# Side-chain changes in a nanobody against CTC_01256

The target is the UPF0102 protein CTC_01256 from Clostridium tetani.

Target sequence: MNSYNKQIGNIGEAVAENYLIQNGYIILDRNFSCRVGEIDIIGKDGDIISFLEVKSRYGNLYGSPGESVNFAKQYKIYKTAQLYILKKKLNRFYFRFDVIEIIFNNYNDDYSIRLIKDAFQL

Starting nanobody, numbered sequentially along its chain: QLQLVESGGGLVQAGGSMRLSCAASGSIIGYTMGWHRQAPGKQRELVAAILDDATAYDDSVKGRFTISRDNTKNTVYLQMNSLKVEDTAVYYCARYPELSMEPDYWGQGTQVTVSS

In silico complex, binder last:
């Protein structure tokens, strides 16, 4: 790893994973990818399989509203999730698409984190 | 309504190869297609799935089976190599709706029998 941006992305995913565990998720997979797309974190929230997109950026602590996942990205996440469910034989579970936003402070080490359950449905 | 018709099944000796075909009566572009199988006394299980170039395989067939598709013929294939007696089953072709994890169309099935 020679990219500073990749190091920052890895930090965001680690922060997200720890937060999810603290909120009762069981982590099933990380960075699942196939030729149609990728999913950052896959977890279990009770009886629900959660496919999570991690969005991290710099900003004010109470700054901008989080950017929604655009339709093209939502479609790719959905199709990737469909293949994951089939591969892992998780057909009988309910599933959901969540977003976790992390906003790092420009001026210190603080960050804010927000878990948005059921962030989109196709 | 869409019809799925499987062919290519039959009797084959263990270690052999066989190719199944699933002809669709309409376009399969943009849909996930799957091969399932049901062995005697067992529940139907997914064997392989394909969406565009992306594939997924049950662990018991990974490395031996290959799913592929020809969109110009509206046909999905399952190439089965190194066949084992436990691969004996009725094989079904299925189409998944764009926004569902359950198939909306199934073929009638084709019998594959692997003898020792």
């Amino acid at each position: 790893m020679n990219s500073y941006n990749k190091q920052i992305g890895n930090i965001g995913e680690a922060v997200a994973e720890n937060y999810l565990i603290q909120n009762g998720y069981i982590i099933l997979d990380r960075n699942f990818s196939c030729r149609v797309g990728e999913i950052d974190i896959i977890g279990k929230d009770g009886d629900i399989i959660s496919f999570l997109e991690v969005k991290s950026r710099y900003g004010n602590l109470y700054g901008s509203p989080g950017e929604s996942v655009n339709f093209a990205k939502q479609y790719k996440i959905y199709k990737t999730a469909q293949l994951y469910i089939l591969k892992k034989k998780l057909n009988r579970f309910y599933f959901r698409f969540d977003v976790i936003e992390i906003i790092f402070n420009n001026y210190n080490d603080d960050y804010s984190i927000r878990l948005i359950k059921d962030a989109f449905q196709l | 309504q869409l019809q799925l018709v499987e062919s290519g099944g039959g009797l084959v000796q263990a270690g052999g190869s066989m190719r199944l075909s699933c002809a669709a009566s309409g376009s399969i572009i943009g849909y996930t297609m799957g091969w399932h199988r049901q062995a005697p006394g067992k529940q139907r299980e997914l064997v392989a799935a394909i969406l565009d170039d992306a594939t997924a395989y049950d662990d018991s067939v990974k490395g031996r089976f290959t799913i592929s598709r020809d969109n110009t013929k509206n046909t999905v294939y399952l190439q089965m190599n190194s066949l084992k007696v436990e691969d004996t089953a009725v094989y079904y072709c299925a189409r998944y709706p764009e926004l569902s994890m359950e198939p909306d169309y199934w073929g009638q099935g084709t019998q594959v029998t692997v003898s020792s």

All structures and changes in binding described here are computed predictions, not measurements.

Trial 1. Problem: What follows from changing leucine 51 to tyrosine, alanine 54 to valine and tyrosine 57 to phenylalanine in the nanobody's CDR2? Solution: Predicted affinity is lower, so the start remains the working design. Leu51 originally rests on the target's Val36, Lys79 and Leu83, Ala54 meets its Cys34 and Val36, and Tyr57 grazes its Lys87. The variant has no reliable pose to show which change is responsible.

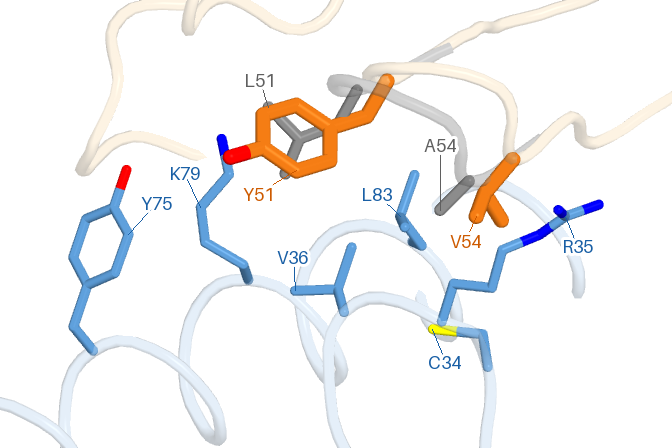
Leucine 51 to tyrosine and alanine 54 to valine near target Val36, Lys79 and Leu83, with old side chains gray, new ones orange and target residues blue. The close-ups each come from a single predicted structure, whose polar contacts are dashed; the discussion ignores those that don't recur across predictions.

Trial 2. Problem: How does the binder fare with glycine 30 to phenylalanine and threonine 32 to arginine in CDR1, plus aspartate 53 to isoleucine in CDR2? Solution: These changes are expected to reduce affinity. They replace Thr32, which hydrogen-bonds to target Gln82, and Asp53, which leans on target Arg35. Larger CDR1 side chains may crowd the target helix, though the variant cannot be placed with confidence.

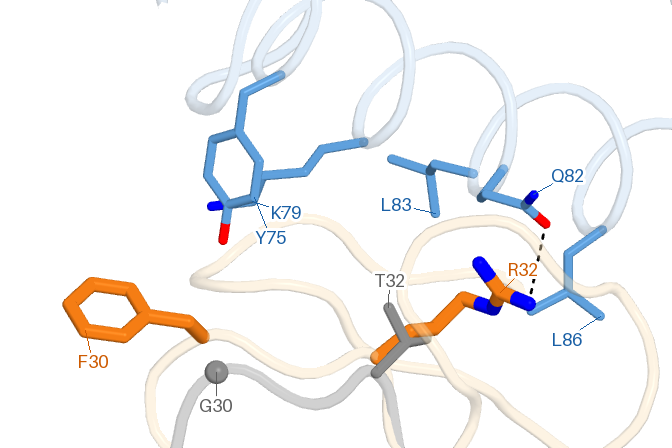
Threonine 32 to arginine and glycine 30 to phenylalanine beside target Tyr75, Lys79 and Gln82.

Trial 3. Problem: What does methionine 101 to alanine do in CDR3? Solution: It gives a large predicted gain and enters the working design. Met101 lies against target Tyr78, Gln82, Ile85 and Phe95. With alanine the pose shifts, bringing this position onto target Ile85, Leu86 and Lys89. Binder Leu51 gains target Tyr78 and Gln82, while binder Thr32 loses its hydrogen bond. The long methionine may have obstructed a better overall fit.

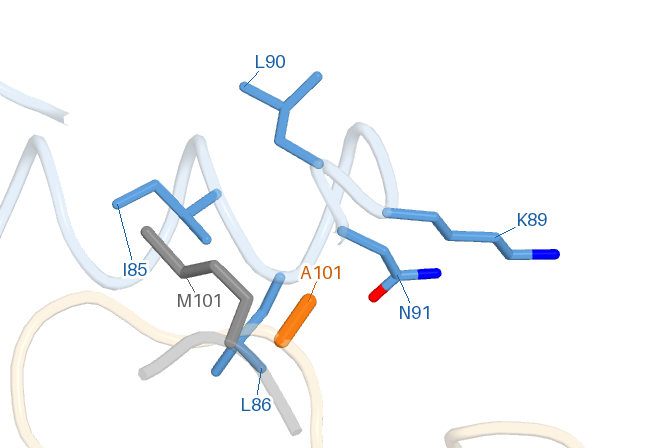
Methionine 101 to alanine near target Ile85, Leu86 and Lys89, with the old binder laid onto the new pose.

Trial 4. Problem: What if CDR2 takes leucine 51 to glutamine, aspartate 52 to glutamate and alanine 56 to glycine? Solution: Predicted affinity is far lower. In the working design, Leu51 covers target Tyr78, Lys79 and Gln82, Asp52 hydrogen-bonds to target Tyr75, and Ala56 touches target Leu83. No dependable pose emerges, but glutamine and glycine plausibly sacrifice nonpolar packing.

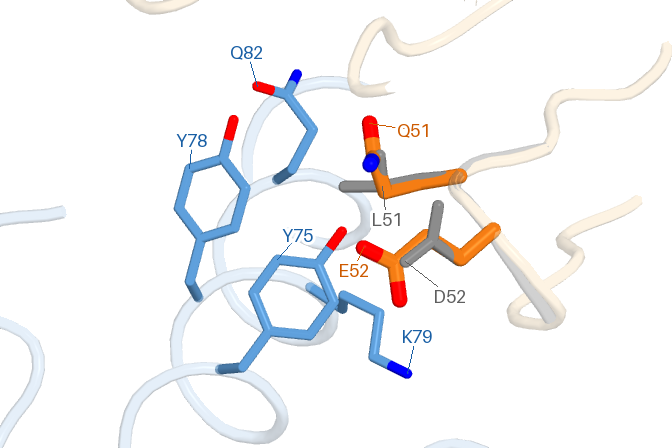
Leucine 51 to glutamine and aspartate 52 to glutamate, laid onto the earlier pose beside target Tyr75, Tyr78 and Lys79.

Trial 5. Problem: How do aspartate 52 to methionine, alanine 54 to isoleucine and alanine 56 to tryptophan affect binding? Solution: The result is a large predicted loss. Methionine cannot reproduce the aspartate's bond to target Tyr75, and the other two add bulk where alanines sit close to target Leu83. Either could matter, as the new pose is uncertain.

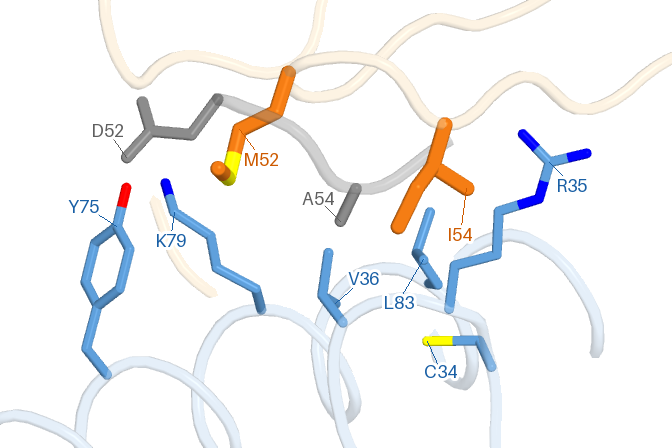
Alanine 54 to isoleucine and aspartate 52 to methionine near target Val36, Tyr75 and Leu83.

Trial 6. Problem: What comes of leucine 51 to asparagine, alanine 56 to glycine and alanine 101 to serine? Solution: Together they are expected to reduce affinity sharply. All three original side chains offer nonpolar surface to the target, with Ala101 against its Ile85 and Leu86. Making that surface polar or removing it probably weakens the packing, although no trustworthy pose confirms this.

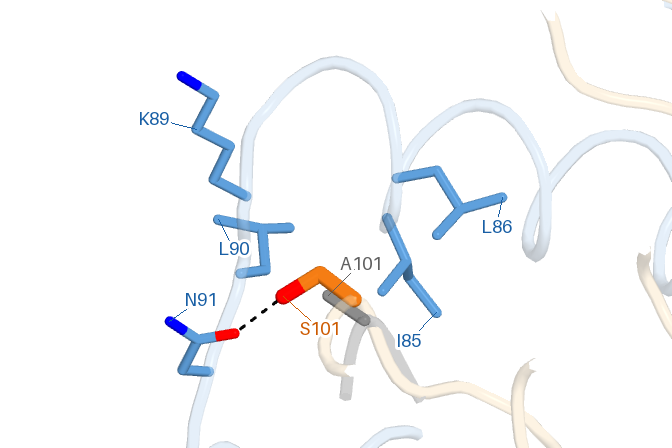
Alanine 101 to serine beside target Ile85, Leu86 and Lys89.

Trial 7. Problem: What about aspartate 52 to lysine, alanine 54 to valine and leucine 99 to proline? Solution: Predicted affinity falls steeply. Binder Leu99 nestles among target Tyr78, Ile85, Phe95 and Phe97, and its backbone bonds to target Gln82. Proline has less reach and no backbone NH, while lysine reverses the charge next to target Tyr75. Without a settled pose, these are only possible causes.

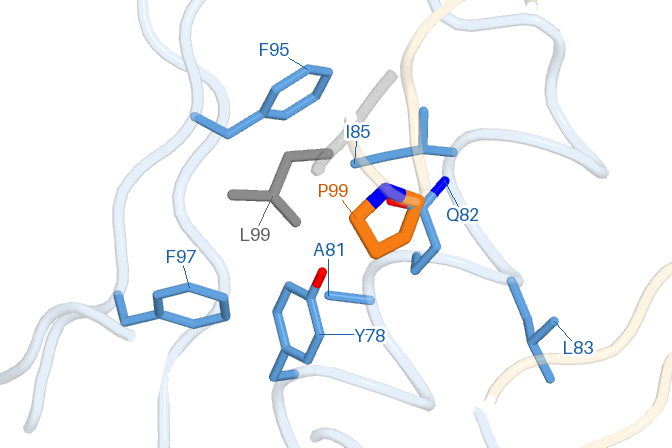
Leucine 99 to proline, laid onto the earlier pose among target Tyr78, Ile85, Phe95 and Phe97.

Trial 8. Problem: What happens with alanine 49 to isoleucine and alanine 54 to valine in CDR2, plus glutamate 98 to leucine in CDR3? Solution: The set is expected to enhance affinity and is carried forward. Where Glu98 only brushes the target, Leu98 packs against its Tyr78 and Leu122 and makes a backbone hydrogen bond to that tyrosine. Val54 sits on target Val36 and Leu83, while Ile49 makes little contact. Better nonpolar coverage may explain the result.

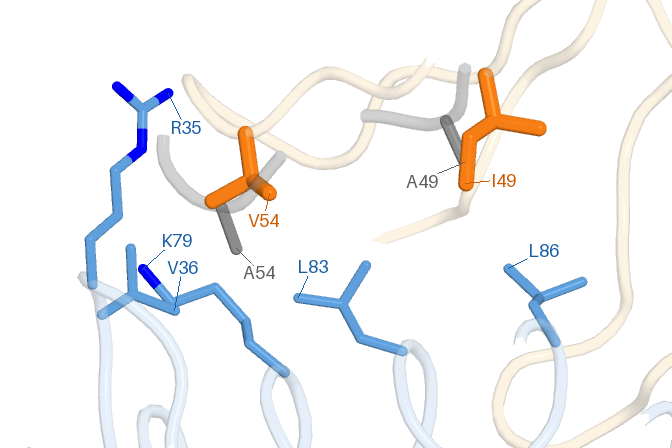
Alanine 54 to valine and alanine 49 to isoleucine near target Val36, Leu83 and Leu86.

Trial 9. Problem: What does valine 54 to alanine do alone? Solution: It brings a large predicted loss. Alanine still touches target Val36 but no longer reaches Leu83, and the hydrogen bonds from binder Gly30 and Asp52 to target Tyr78 and Tyr75 disappear. In this setting, valine's extra methyl groups seem to steady more than their own contact.

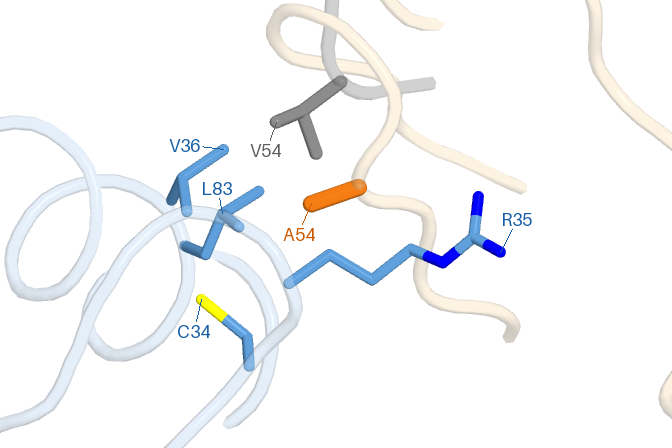
Valine 54 to alanine beside target Val36 and Leu83.

Trial 10. Problem: What if valine 54 to alanine comes with alanine 56 to tyrosine and leucine 98 to proline? Solution: Predicted affinity is about unchanged, and the working design stays. Tyr56 reaches target Lys87, where alanine has no steady partner, and Ala54 here touches both target Val36 and Leu83. Pro98 stays against target Tyr78 without the backbone bond. Compared with trial 9, tyrosine and proline together appear to offset the missing valine.

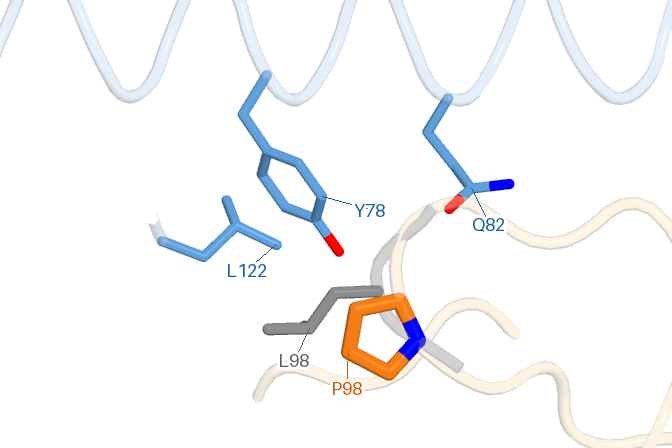
Leucine 98 to proline near target Tyr78, Gln82 and Leu122.

Trial 11. Problem: How does CDR3 respond to leucine 98 to arginine, leucine 99 to proline and serine 100 to phenylalanine? Solution: Predicted affinity is much lower. The two leucines cover nonpolar target surface around Tyr78 and Leu122, and the Ser100 backbone bonds to target Gln82. The variant finds no convincing pose. Proline at 99 is a suspect shared with trial 7, but neither trial isolates it.

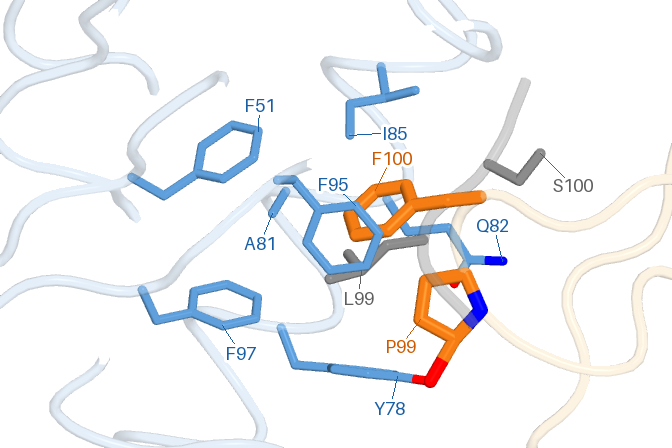
Leucine 99 to proline and serine 100 to phenylalanine among target Tyr78, Gln82, Ile85 and Phe95.

Trial 12. Problem: What results from isoleucine 49 to alanine, alanine 56 to tyrosine and leucine 98 to proline? Solution: There is a predicted gain, and all three enter the working design. Tyr56 spans target Leu83 and Lys87, Pro98 rests on target Tyr78, and position 49 stays marginal. Binder Asp53 gains a salt bridge to target Lys79, and binder Leu99 a backbone bond to target Gln82. Keeping Val54 may be the advantage over trial 10, although position 49 also differs.

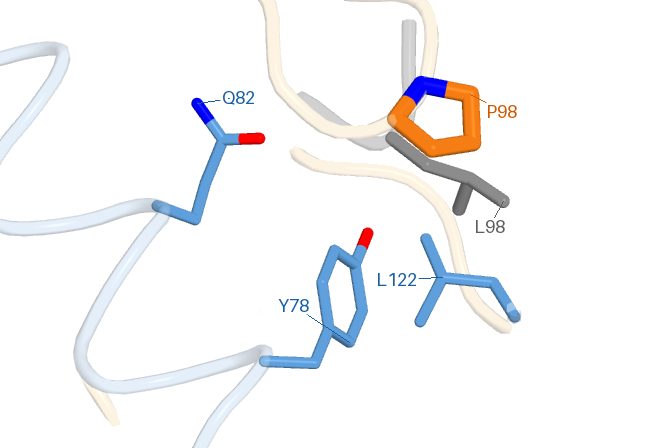
Leucine 98 to proline beside target Tyr78, Gln82 and Leu122.

Trial 13. Problem: What is the effect of glycine 30 to valine, threonine 32 to phenylalanine and aspartate 52 to methionine? Solution: They are expected to reduce affinity greatly. Phe32 adds packing against target Gln82 and Leu86, but Val30 loses the backbone bond to target Tyr78, and Met52 the bond to target Tyr75. The extra nonpolar bulk seems a poor trade for these polar links.

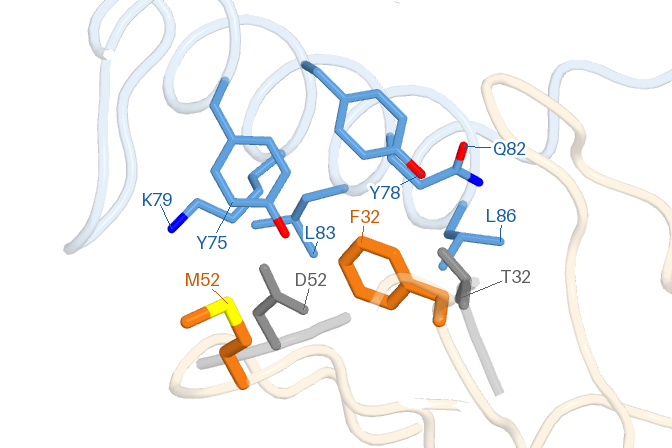
Threonine 32 to phenylalanine and aspartate 52 to methionine near target Tyr75, Gln82 and Leu86.

Trial 14. Problem: What if CDR3 takes tyrosine 96 to methionine, proline 97 to tyrosine and alanine 101 to aspartate? Solution: A large predicted loss follows. The binder sits differently: position 96 leaves target Leu86, and Tyr97 reaches another patch around target Glu17 and Ile27. Asp101 exchanges alanine's packing on target Leu90 and Asn91 for salt bridges to its Lys87 and Lys88. These new contacts apparently cannot replace the earlier fit.

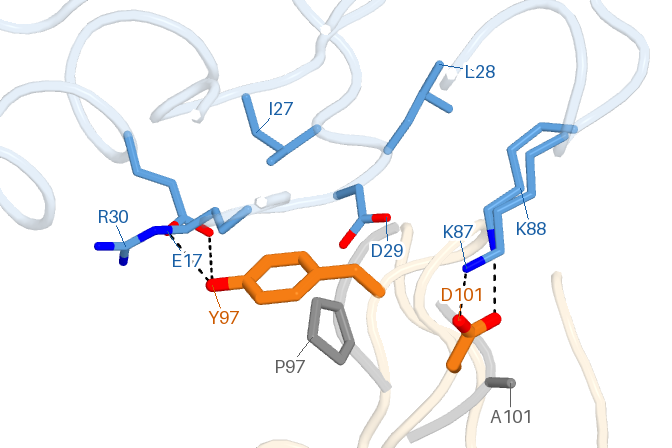
Proline 97 to tyrosine and alanine 101 to aspartate near target Glu17, Lys87 and Lys88, with the old binder laid onto the new pose.

Trial 15. Problem: What does threonine 32 to histidine do by itself? Solution: Predicted affinity is far lower. Thr32 only skims the target, whereas histidine presses against its Gln82 and Leu86, and binder Asp52 gains a salt bridge to target Lys79. The contacts do not explain the loss, though confining a larger polar ring may carry a cost.

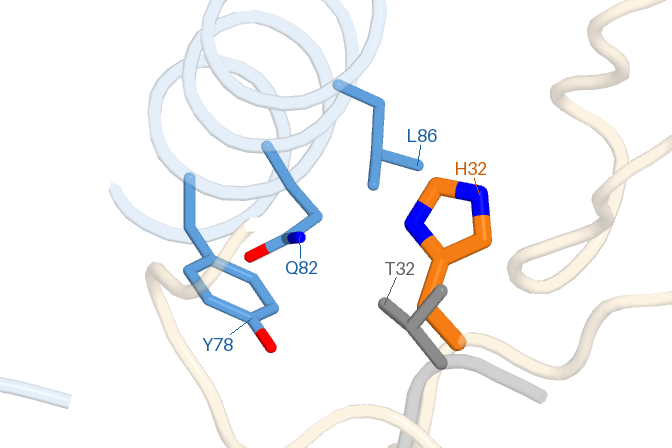
Threonine 32 to histidine beside target Tyr78, Gln82 and Leu86.

Trial 16. Problem: How do leucine 51 to tyrosine, aspartate 53 to tyrosine and leucine 99 to tryptophan fare? Solution: The predicted loss is large. Tyr51 keeps leucine's partners, and Trp99 occupies much the same hollow by target Phe95 and Phe97. However, Tyr53 gives up the salt bridge to target Lys79 and a backbone bond to target Arg35, and binder Ser100 loses its bond to target Gln82. The rings may unsettle the surrounding polar contacts.

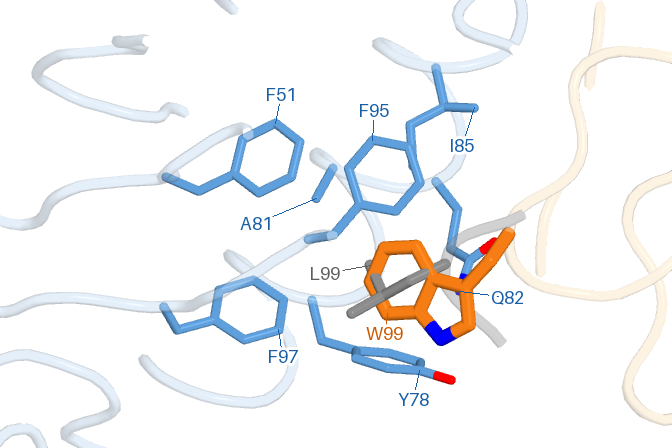
Leucine 99 to tryptophan among target Tyr78, Ile85, Phe95 and Phe97.

The best design overall is that of trial 12, with predicted affinity far higher than the start's and a confidently modelled interface. Its net changes are alanine 54 to valine, alanine 56 to tyrosine, glutamate 98 to proline and methionine 101 to alanine.

Final sequence: QLQLVESGGGLVQAGGSMRLSCAASGSIIGYTMGWHRQAPGKQRELVAAILDDVTYYDDSVKGRFTISRDNTKNTVYLQMNSLKVEDTAVYYCARYPPLSAEPDYWGQGTQVTVSS

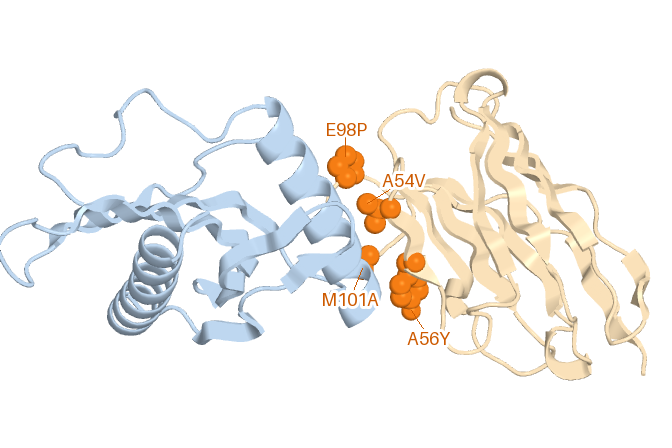
The final complex, with the target pale blue, the binder pale orange and side chains that differ from the start as orange spheres.

The predictions favor a binder whose CDR2 and CDR3 grip the target helix from Tyr75 to Lys87. In CDR3, that means leucine at 99 against target Ile85, Phe95 and Phe97, backbone bonds to target Gln82, proline or leucine at 98 on target Tyr78, and a small alanine at 101. In CDR2, Leu51, Val54 and Tyr56 supply nonpolar packing, while Asp52 and Asp53 make polar links to target Tyr75 and Lys79.

They also favor keeping the binder's compact Gly30 and Thr32, since every variant with a larger side chain at 32 does worse. On the less direct evidence of combined changes, they argue against polar residues at 51, giving up either aspartate, and proline or tryptophan at 99.